# Fitting a nanobody to a helical face of a death-on-curing toxin

How do you cover a surface that is only half greasy? This site, on a type II toxin-antitoxin death-on-curing family toxin from Weissella cibaria, mixes leucines, a methionine and several threonines with glutamate, histidine, glutamine and arginine, mostly on helices. A binder has to bury the hydrocarbon without stranding polar groups away from water.

Target sequence: MSQVKYLTAAEVLHLNETAIATLGGGNAGVQSPRAFDVVITQPQQIVFGQEMYPTIWLKAAYMMQQIVKTPVFVDGSKRTAMLVVQTFLTANGYDPRQIFLKMYRRLRLK

Starting nanobody: DVQLQASGGGSVQAGGSLRLSCVASQNLSKFYLMGWYRQVPGSQRERVALIIAESATYAGSVEGRFTISRDNAKNSIYLQMNNLKPEDSAVYYCRAWDFYSYWGQGTQVTVSS

Predicted structure:
Amino acid sequence: MSQVKYLTAAEVLHLNETAIATLGGGNAGVQSPRAFDVVITQPQQIVFGQEMYPTIWLKAAYMMQQIVKTPVFVDGSKRTAMLVVQTFLTANGYDPRQIFLKMYRRLRLK
Amino acid sequence: DVQLQASGGGSVQAGGSLRLSCVASQNLSKFYLMGWYRQVPGSQRERVALIIAESATYAGSVEGRFTISRDNAKNSIYLQMNNLKPEDSAVYYCRAWDFYSYWGQGTQVTVSS
Repeated sequence: MSQVKYLTAAEVLHLNETAIATLGGGNAGVQSPRAFDVVITQPQQIVFGQEMYPTIWLKAAYMMQQIVKTPVFVDGSKRTAMLVVQTFLTANGYDPRQIFLKMYRRLRLK
Repeated sequence: DVQLQASGGGSVQAGGSLRLSCVASQNLSKFYLMGWYRQVPGSQRERVALIIAESATYAGSVEGRFTISRDNAKNSIYLQMNNLKPEDSAVYYCRAWDFYSYWGQGTQVTVSS
């Protein structure tokens, strides 16, 4: 728990702003504040003494899926999801290229 | 074409300080994540510090002793290294990400006991 570095709301919003800047168009910003809060808080949820997302992969997969499938941001959802996952994995000492491929397969297969 | 130039390494006695600099050829706003890594011969590069906008995270072995910072006007990030230990001796690399990642050339830090 204390070993996992979770992204803050400000950090995730910054990643959306960066995603928009690299797209060359679109508007940064949160479209659904409730969905945004869920992206921030859900990966670290503990229910009945158990983590809802007990592995780094499940946490990253959840954030990616939520950002892509729900209108969290005004624009840039797919690119933001990639940046969020890359940043989260890198901050926790993982190589995002290897884990990103595994996450892609799990999301498509399950 | 992104270029990162790291500098500021050198030799220092244990307990000393050094400040590393990394200058980017492009505006830092292009990068969503920047940081410093280090490598001793025979090992993989290890994460030392990362910065996301103004938010920093550190490896446990350097927390409280090292500080990463950025200066957007100078297209630079810095690593202030205080209370250096012999185990901090390594080649230090800066790294930046847009959708690709880019490495600077290393700068050697040598800490004598």

Nothing here was measured: the structures were predicted, and each mutation's effect was inferred from a model's assessment of the interface. Numbering runs sequentially along each chain, without an antibody scheme. Each round was built on and compared with the best design so far, called the reference.

## CDR2 and its neighbors

Round 1 combined L50→T in the binder's CDR2 with W97→S in CDR3, and was expected to hurt badly. L50 had rested against target T90 and A91, and W97 also touched T90. The variant had no reliable placement. Both mutations traded hydrophobic bulk for a small hydroxyl-bearing side chain, probably uncovering that patch, though their effects could not be separated.

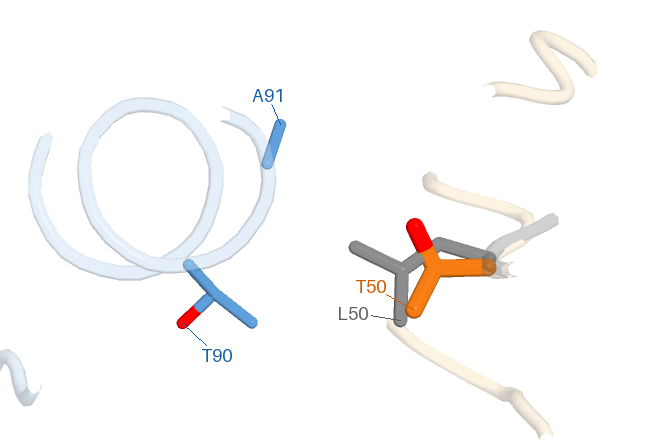
L50→T laid onto the earlier pose near target T90 and A91, with the old side chain gray, the new one orange and target residues blue. Each close-up shows one of several predicted models, with close polar atoms joined by dashes; some don't hold up in repeat predictions, and the text doesn't count them.

In round 2, I52→E in CDR2 was also expected to hurt a great deal. The isoleucine had contacted target E11 and T87, whereas the glutamate variant could not be docked with confidence. Replacing hydrocarbon with a negative charge beside E11 plausibly caused repulsion.

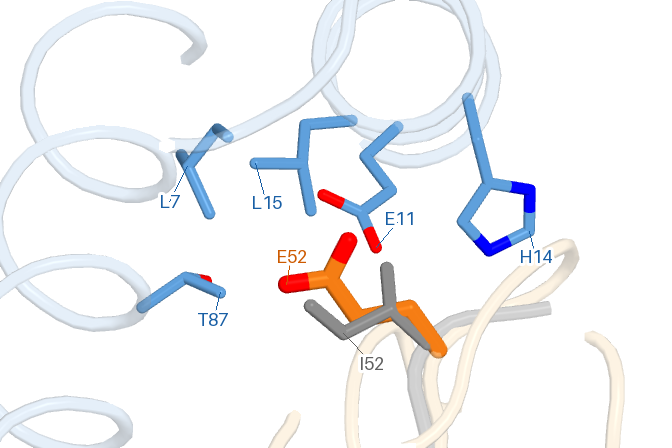
I52→E laid onto the earlier pose among target L7, E11, H14, L15 and T87.

Round 3 tried S55→D in the same loop, which was predicted to hurt. Serine had touched target E11 and hydrogen-bonded to it; with aspartate, the binding geometry became uncertain. A hydroxyl can donate a hydrogen bond to a carboxylate, while an ionized aspartate would be expected to repel it.

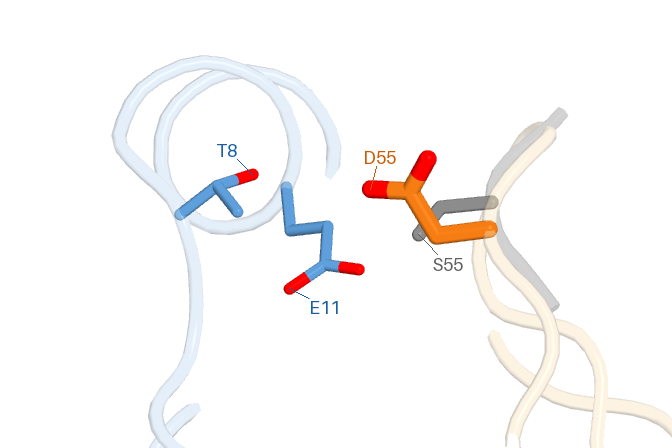
S55→D with target T8 and E11.

## The CDR loops around target L83, Q86 and T87

Y32→H, in CDR1, came in round 4 and was expected to help. Tyrosine had lain against target L15, T18, L83 and Q86, with a hydrogen bond to Q86. Histidine kept the first three contacts and the hydrogen bond, but no longer pressed against Q86. The smaller ring may have left more room, since in this design binder W97 also reached Q86 and the backbone of F99 hydrogen-bonded to it. H32 became part of the reference.

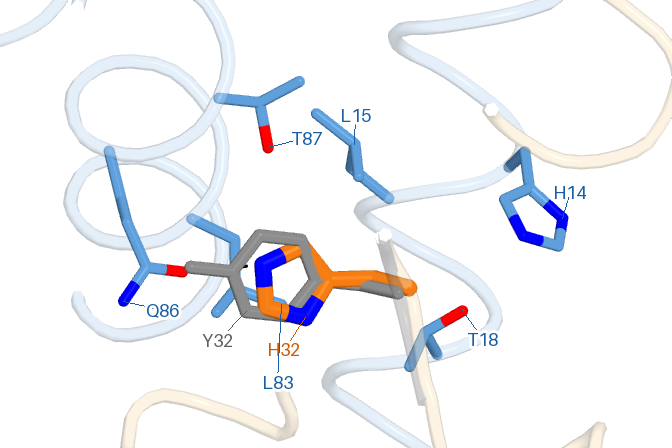
Y32→H among target H14, L15, T18, L83, Q86 and T87.

Round 5 introduced I52→F in CDR2, and the prediction was that it hurt. Phenylalanine kept isoleucine's contacts with target E11 and T87 and added L7 and A91, so the contacts alone did not explain the loss. Perhaps the rigid ring fitted less comfortably than a compact aliphatic group. Touching more of the target was no guarantee of improvement.

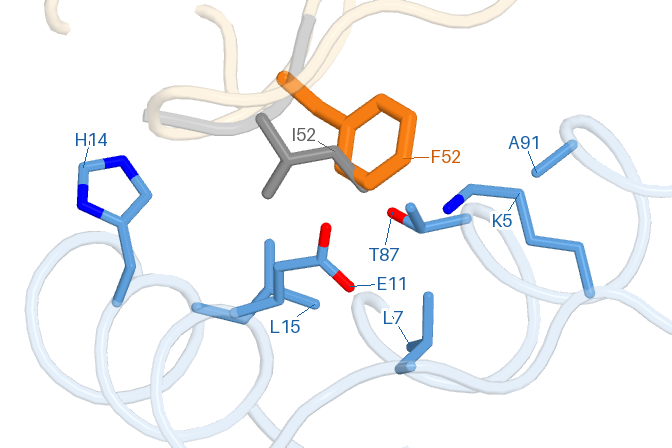
I52→F among target K5, L7, E11, H14, L15, T87 and A91.

Round 6 paired H32→L in CDR1 with I52→K in CDR2, a combination expected to hurt severely. No dependable pose replaced the contacts of H32 with target L15, T18, L83 and Q86, or of I52 with E11 and T87. Leucine could not supply histidine's side-chain hydrogen bond, and lysine, although opposite in charge to E11, may have been costly to bury. Either could have been responsible.

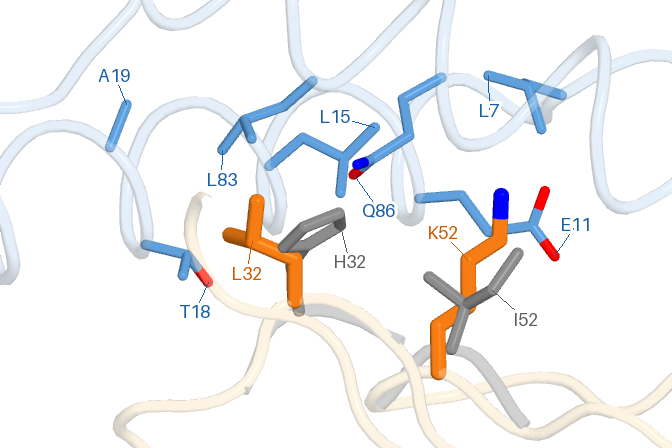
H32→L and I52→K laid onto the earlier pose near target L7, E11, L15, T18, L83 and Q86.

Two CDR3 mutations, W97→Q and F99→I, made up round 7 and were expected to hurt heavily. W97 had covered target Q86 and T90, while F99 met M82 and L83 and bonded to Q86 through its backbone. The model could not settle on a complex for the variant. Losing both aromatic rings at once may have removed too much nonpolar surface.

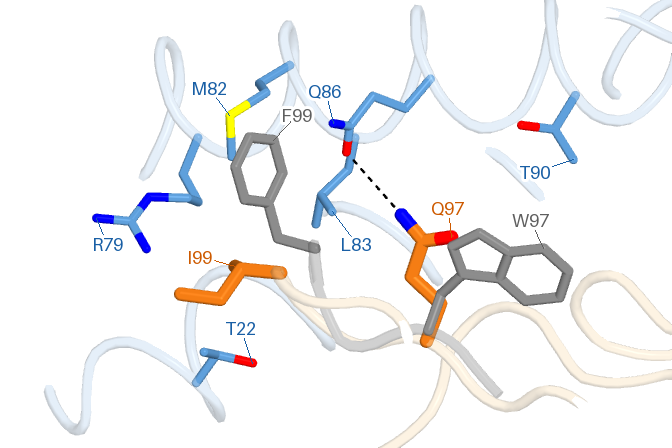
W97→Q and F99→I with target T22, R79, M82, L83, Q86 and T90.

For round 8, L33→Y in CDR1 was predicted to do substantial harm. Leucine had sat against target T87 and T90, and tyrosine left the orientation unresolved. Threonine methyl groups make reasonable partners for leucine, and the space beside them may not have accommodated a ring.

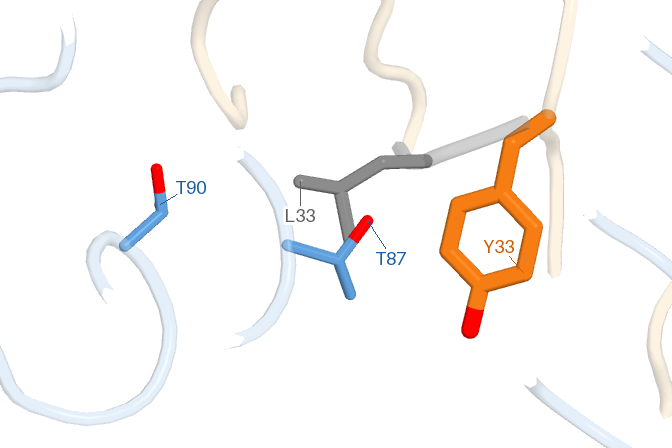
L33→Y beside target T87 and T90.

Round 9 brought L50→M in CDR2 together with D98→I in CDR3, and this was expected to hurt considerably. L50 had contacted target T90 and A91, D98 had no consistent partner, and the variant yielded no trustworthy pose. Methionine preserved hydrophobicity but changed the shape, while isoleucine might have disturbed the CDR3 loop. The pairing left the cause open.

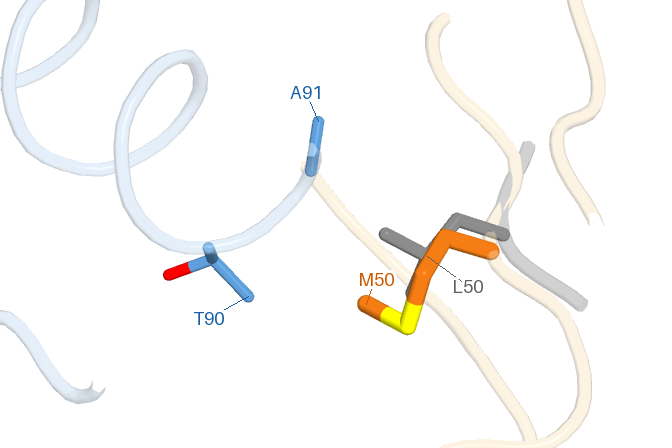
L50→M beside target T90 and A91.

In round 10, L33→H in CDR1 and F99→V in CDR3 were together expected to hurt greatly. The complex became ill-defined, with no assurance that position 33 still met target T87 and T90, or position 99 M82, L83 and Q86. Histidine again put a ring at 33, and valine shortened the reach of 99, so both were plausible contributors.

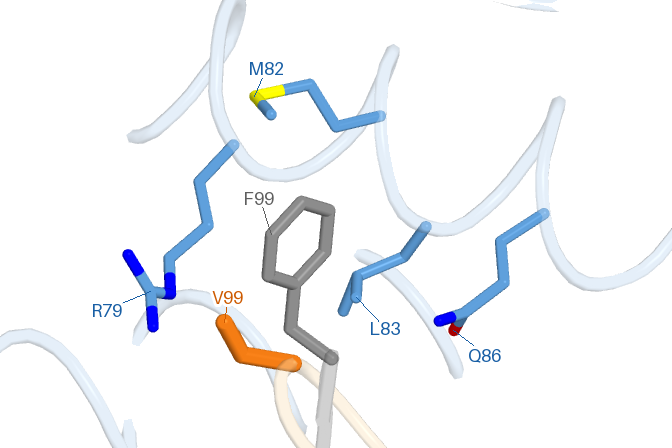
F99→V laid onto the earlier pose near target R79, M82, L83 and Q86.

## The rim and the target's R79 and M82

Round 11 made K30→D in CDR1 and T57→A in CDR2, with a large predicted loss. K30 had only grazed target T18 and T22, and T57 had brushed K5, yet the variant could not be placed reliably. Such faint contacts did not account for the result, though the charge reversal or a change in loop shape might have mattered.

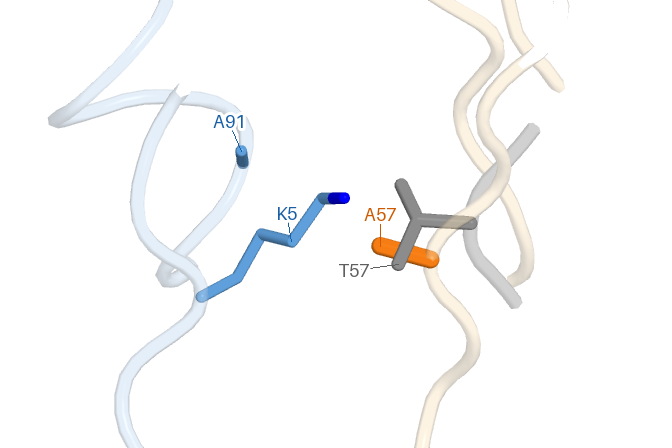
T57→A near target K5 and A91.

Round 12 joined L28→I in CDR1 to F99→M in CDR3, and the pair was expected to help. Neither residue at 28 made a lasting target contact. Where phenylalanine had touched target M82 and L83, methionine touched R79 and M82. The backbone hydrogen bond to Q86 now came from binder D98 instead of position 99. A long, flexible side chain may suit the hydrocarbon portions of arginine and methionine, but an indirect contribution from I28 could not be excluded. Both mutations entered the reference.

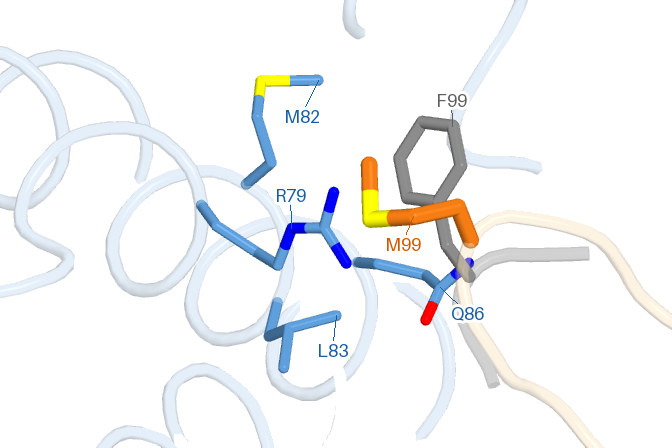
F99→M with target R79, M82, L83 and Q86.

K30→T in CDR1, tested alone in round 13, was expected to hurt. Lysine's glancing contacts with target T18 and T22 disappeared, and threonine made no steady ones of its own. Taken with round 11, this suggested that lysine's length or positive charge was useful at the rim.

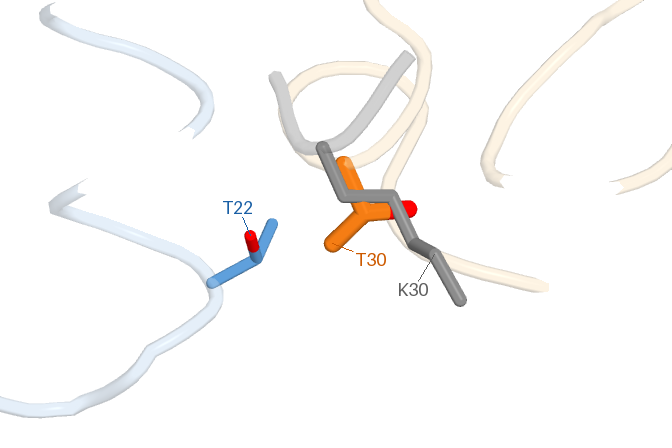
K30→T near target T22.

## Around target H14, T90 and Q86

Round 14 trimmed CDR2 with A53→G, which was expected to help. Alanine had leaned against target H14, whereas glycine formed a backbone hydrogen bond to it. Removing the methyl group probably let the main chain approach or turn toward the histidine. G53 was carried forward in the reference.

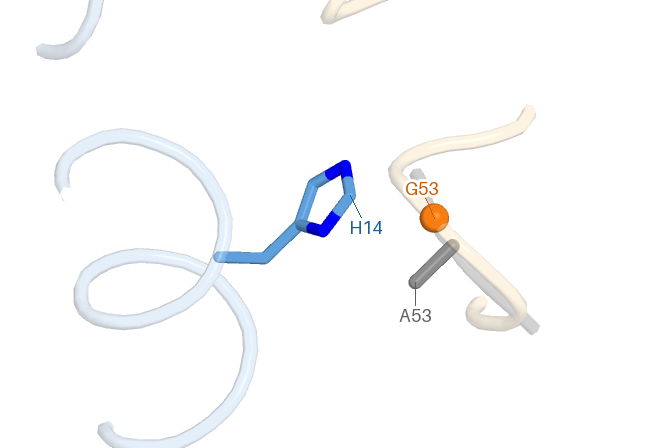
A53→G beside target H14.

At the same position, round 15's G53→E was expected to hurt sharply. The backbone bond to target H14 gave way to an uncertain pose. Glutamate restored bulk and added another acid to the loop facing target E11, which fitted the idea that this position preferred as little side chain as possible.

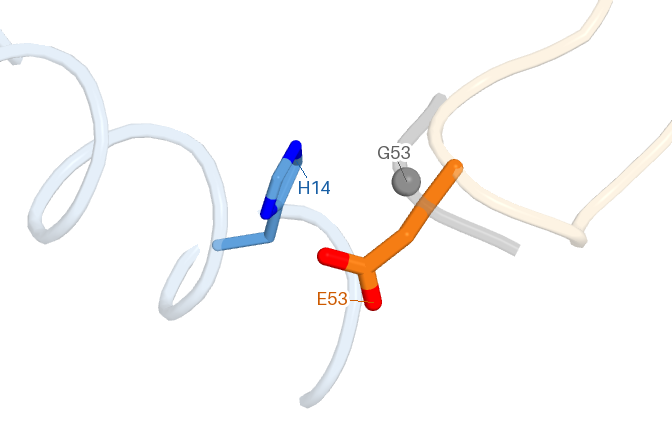
G53→E beside target H14.

Round 16 shortened a CDR2 side chain with L50→V, and the expected harm was large. Valine only skimmed target T90 and A91, where leucine had made full contact, and binder G53 lost its hydrogen bond to H14. Leucine therefore seemed both to fill this patch and to help seat the loop. The threonine and methionine variants were consistent with a need for its particular shape, although each had carried a second mutation.

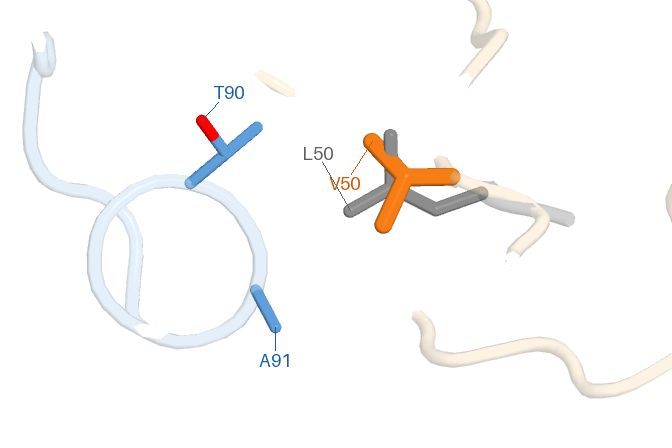
L50→V beside target T90 and A91.

Round 17 changed CDR3 with D98→T and S101→T, and was expected to make little difference. T98 kept the hydrogen bond to target Q86, understandably for a bond made by the backbone, and neither residue at 101 engaged the target consistently. The reference stayed as it was.

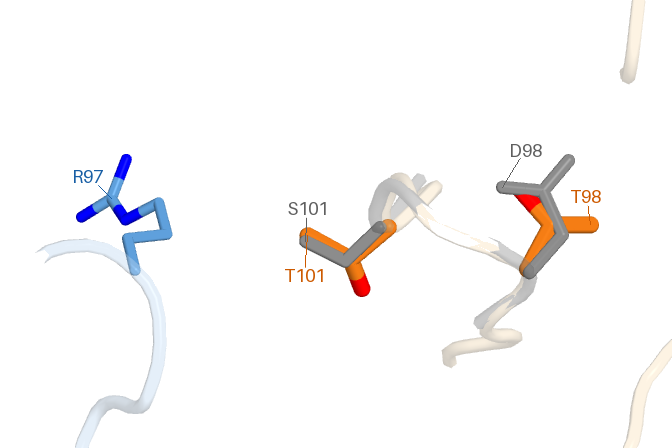
D98→T and S101→T, with target R97 drawn.

## The design and what the site favors

The best design was the one from round 14, carrying L28→I, Y32→H, A53→G and F99→M. It was predicted to be far better than the start, though its modelled interface was only moderately confident.

Final nanobody: DVQLQASGGGSVQAGGSLRLSCVASQNISKFHLMGWYRQVPGSQRERVALIIGESATYAGSVEGRFTISRDNAKNSIYLQMNNLKPEDSAVYYCRAWDMYSYWGQGTQVTVSS

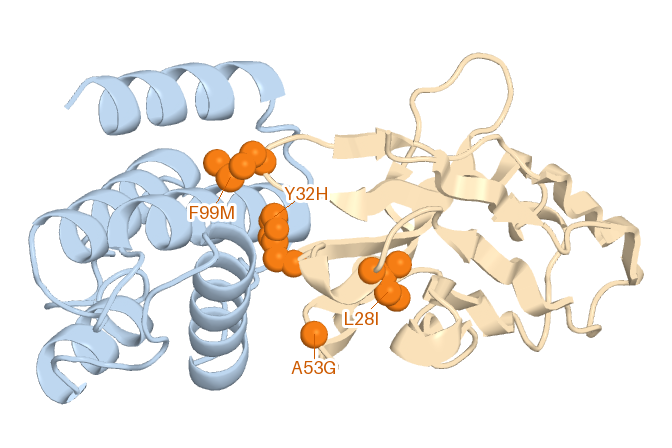
The whole final complex, with the target pale blue, the binder pale orange and side chains that differ from the start as orange spheres.

The predictions favored closely fitted aliphatic residues along target T87, T90 and A91: binder L33, L50 and I52. They also supported keeping W97 over Q86 and T90, though it was only ever replaced alongside another mutation. Near target R79 and M82, they favored methionine at 99, with the caveat that it arrived together with I28.

For polar contacts, the models preferred a compact, hydrogen-bonding histidine at binder 32 beside target L15, T18, L83 and Q86, glycine at 53 to present its backbone to H14, and serine at 55 for E11. Position 98 bonded to Q86 through its backbone and appeared to tolerate aspartate or threonine, while lysine was preferred at 30 on the rim.

The changes to avoid, according to these predictions, were acids at binder 52, 53 or 55, bulky rings at 33 or 52, and a shorter side chain at 50.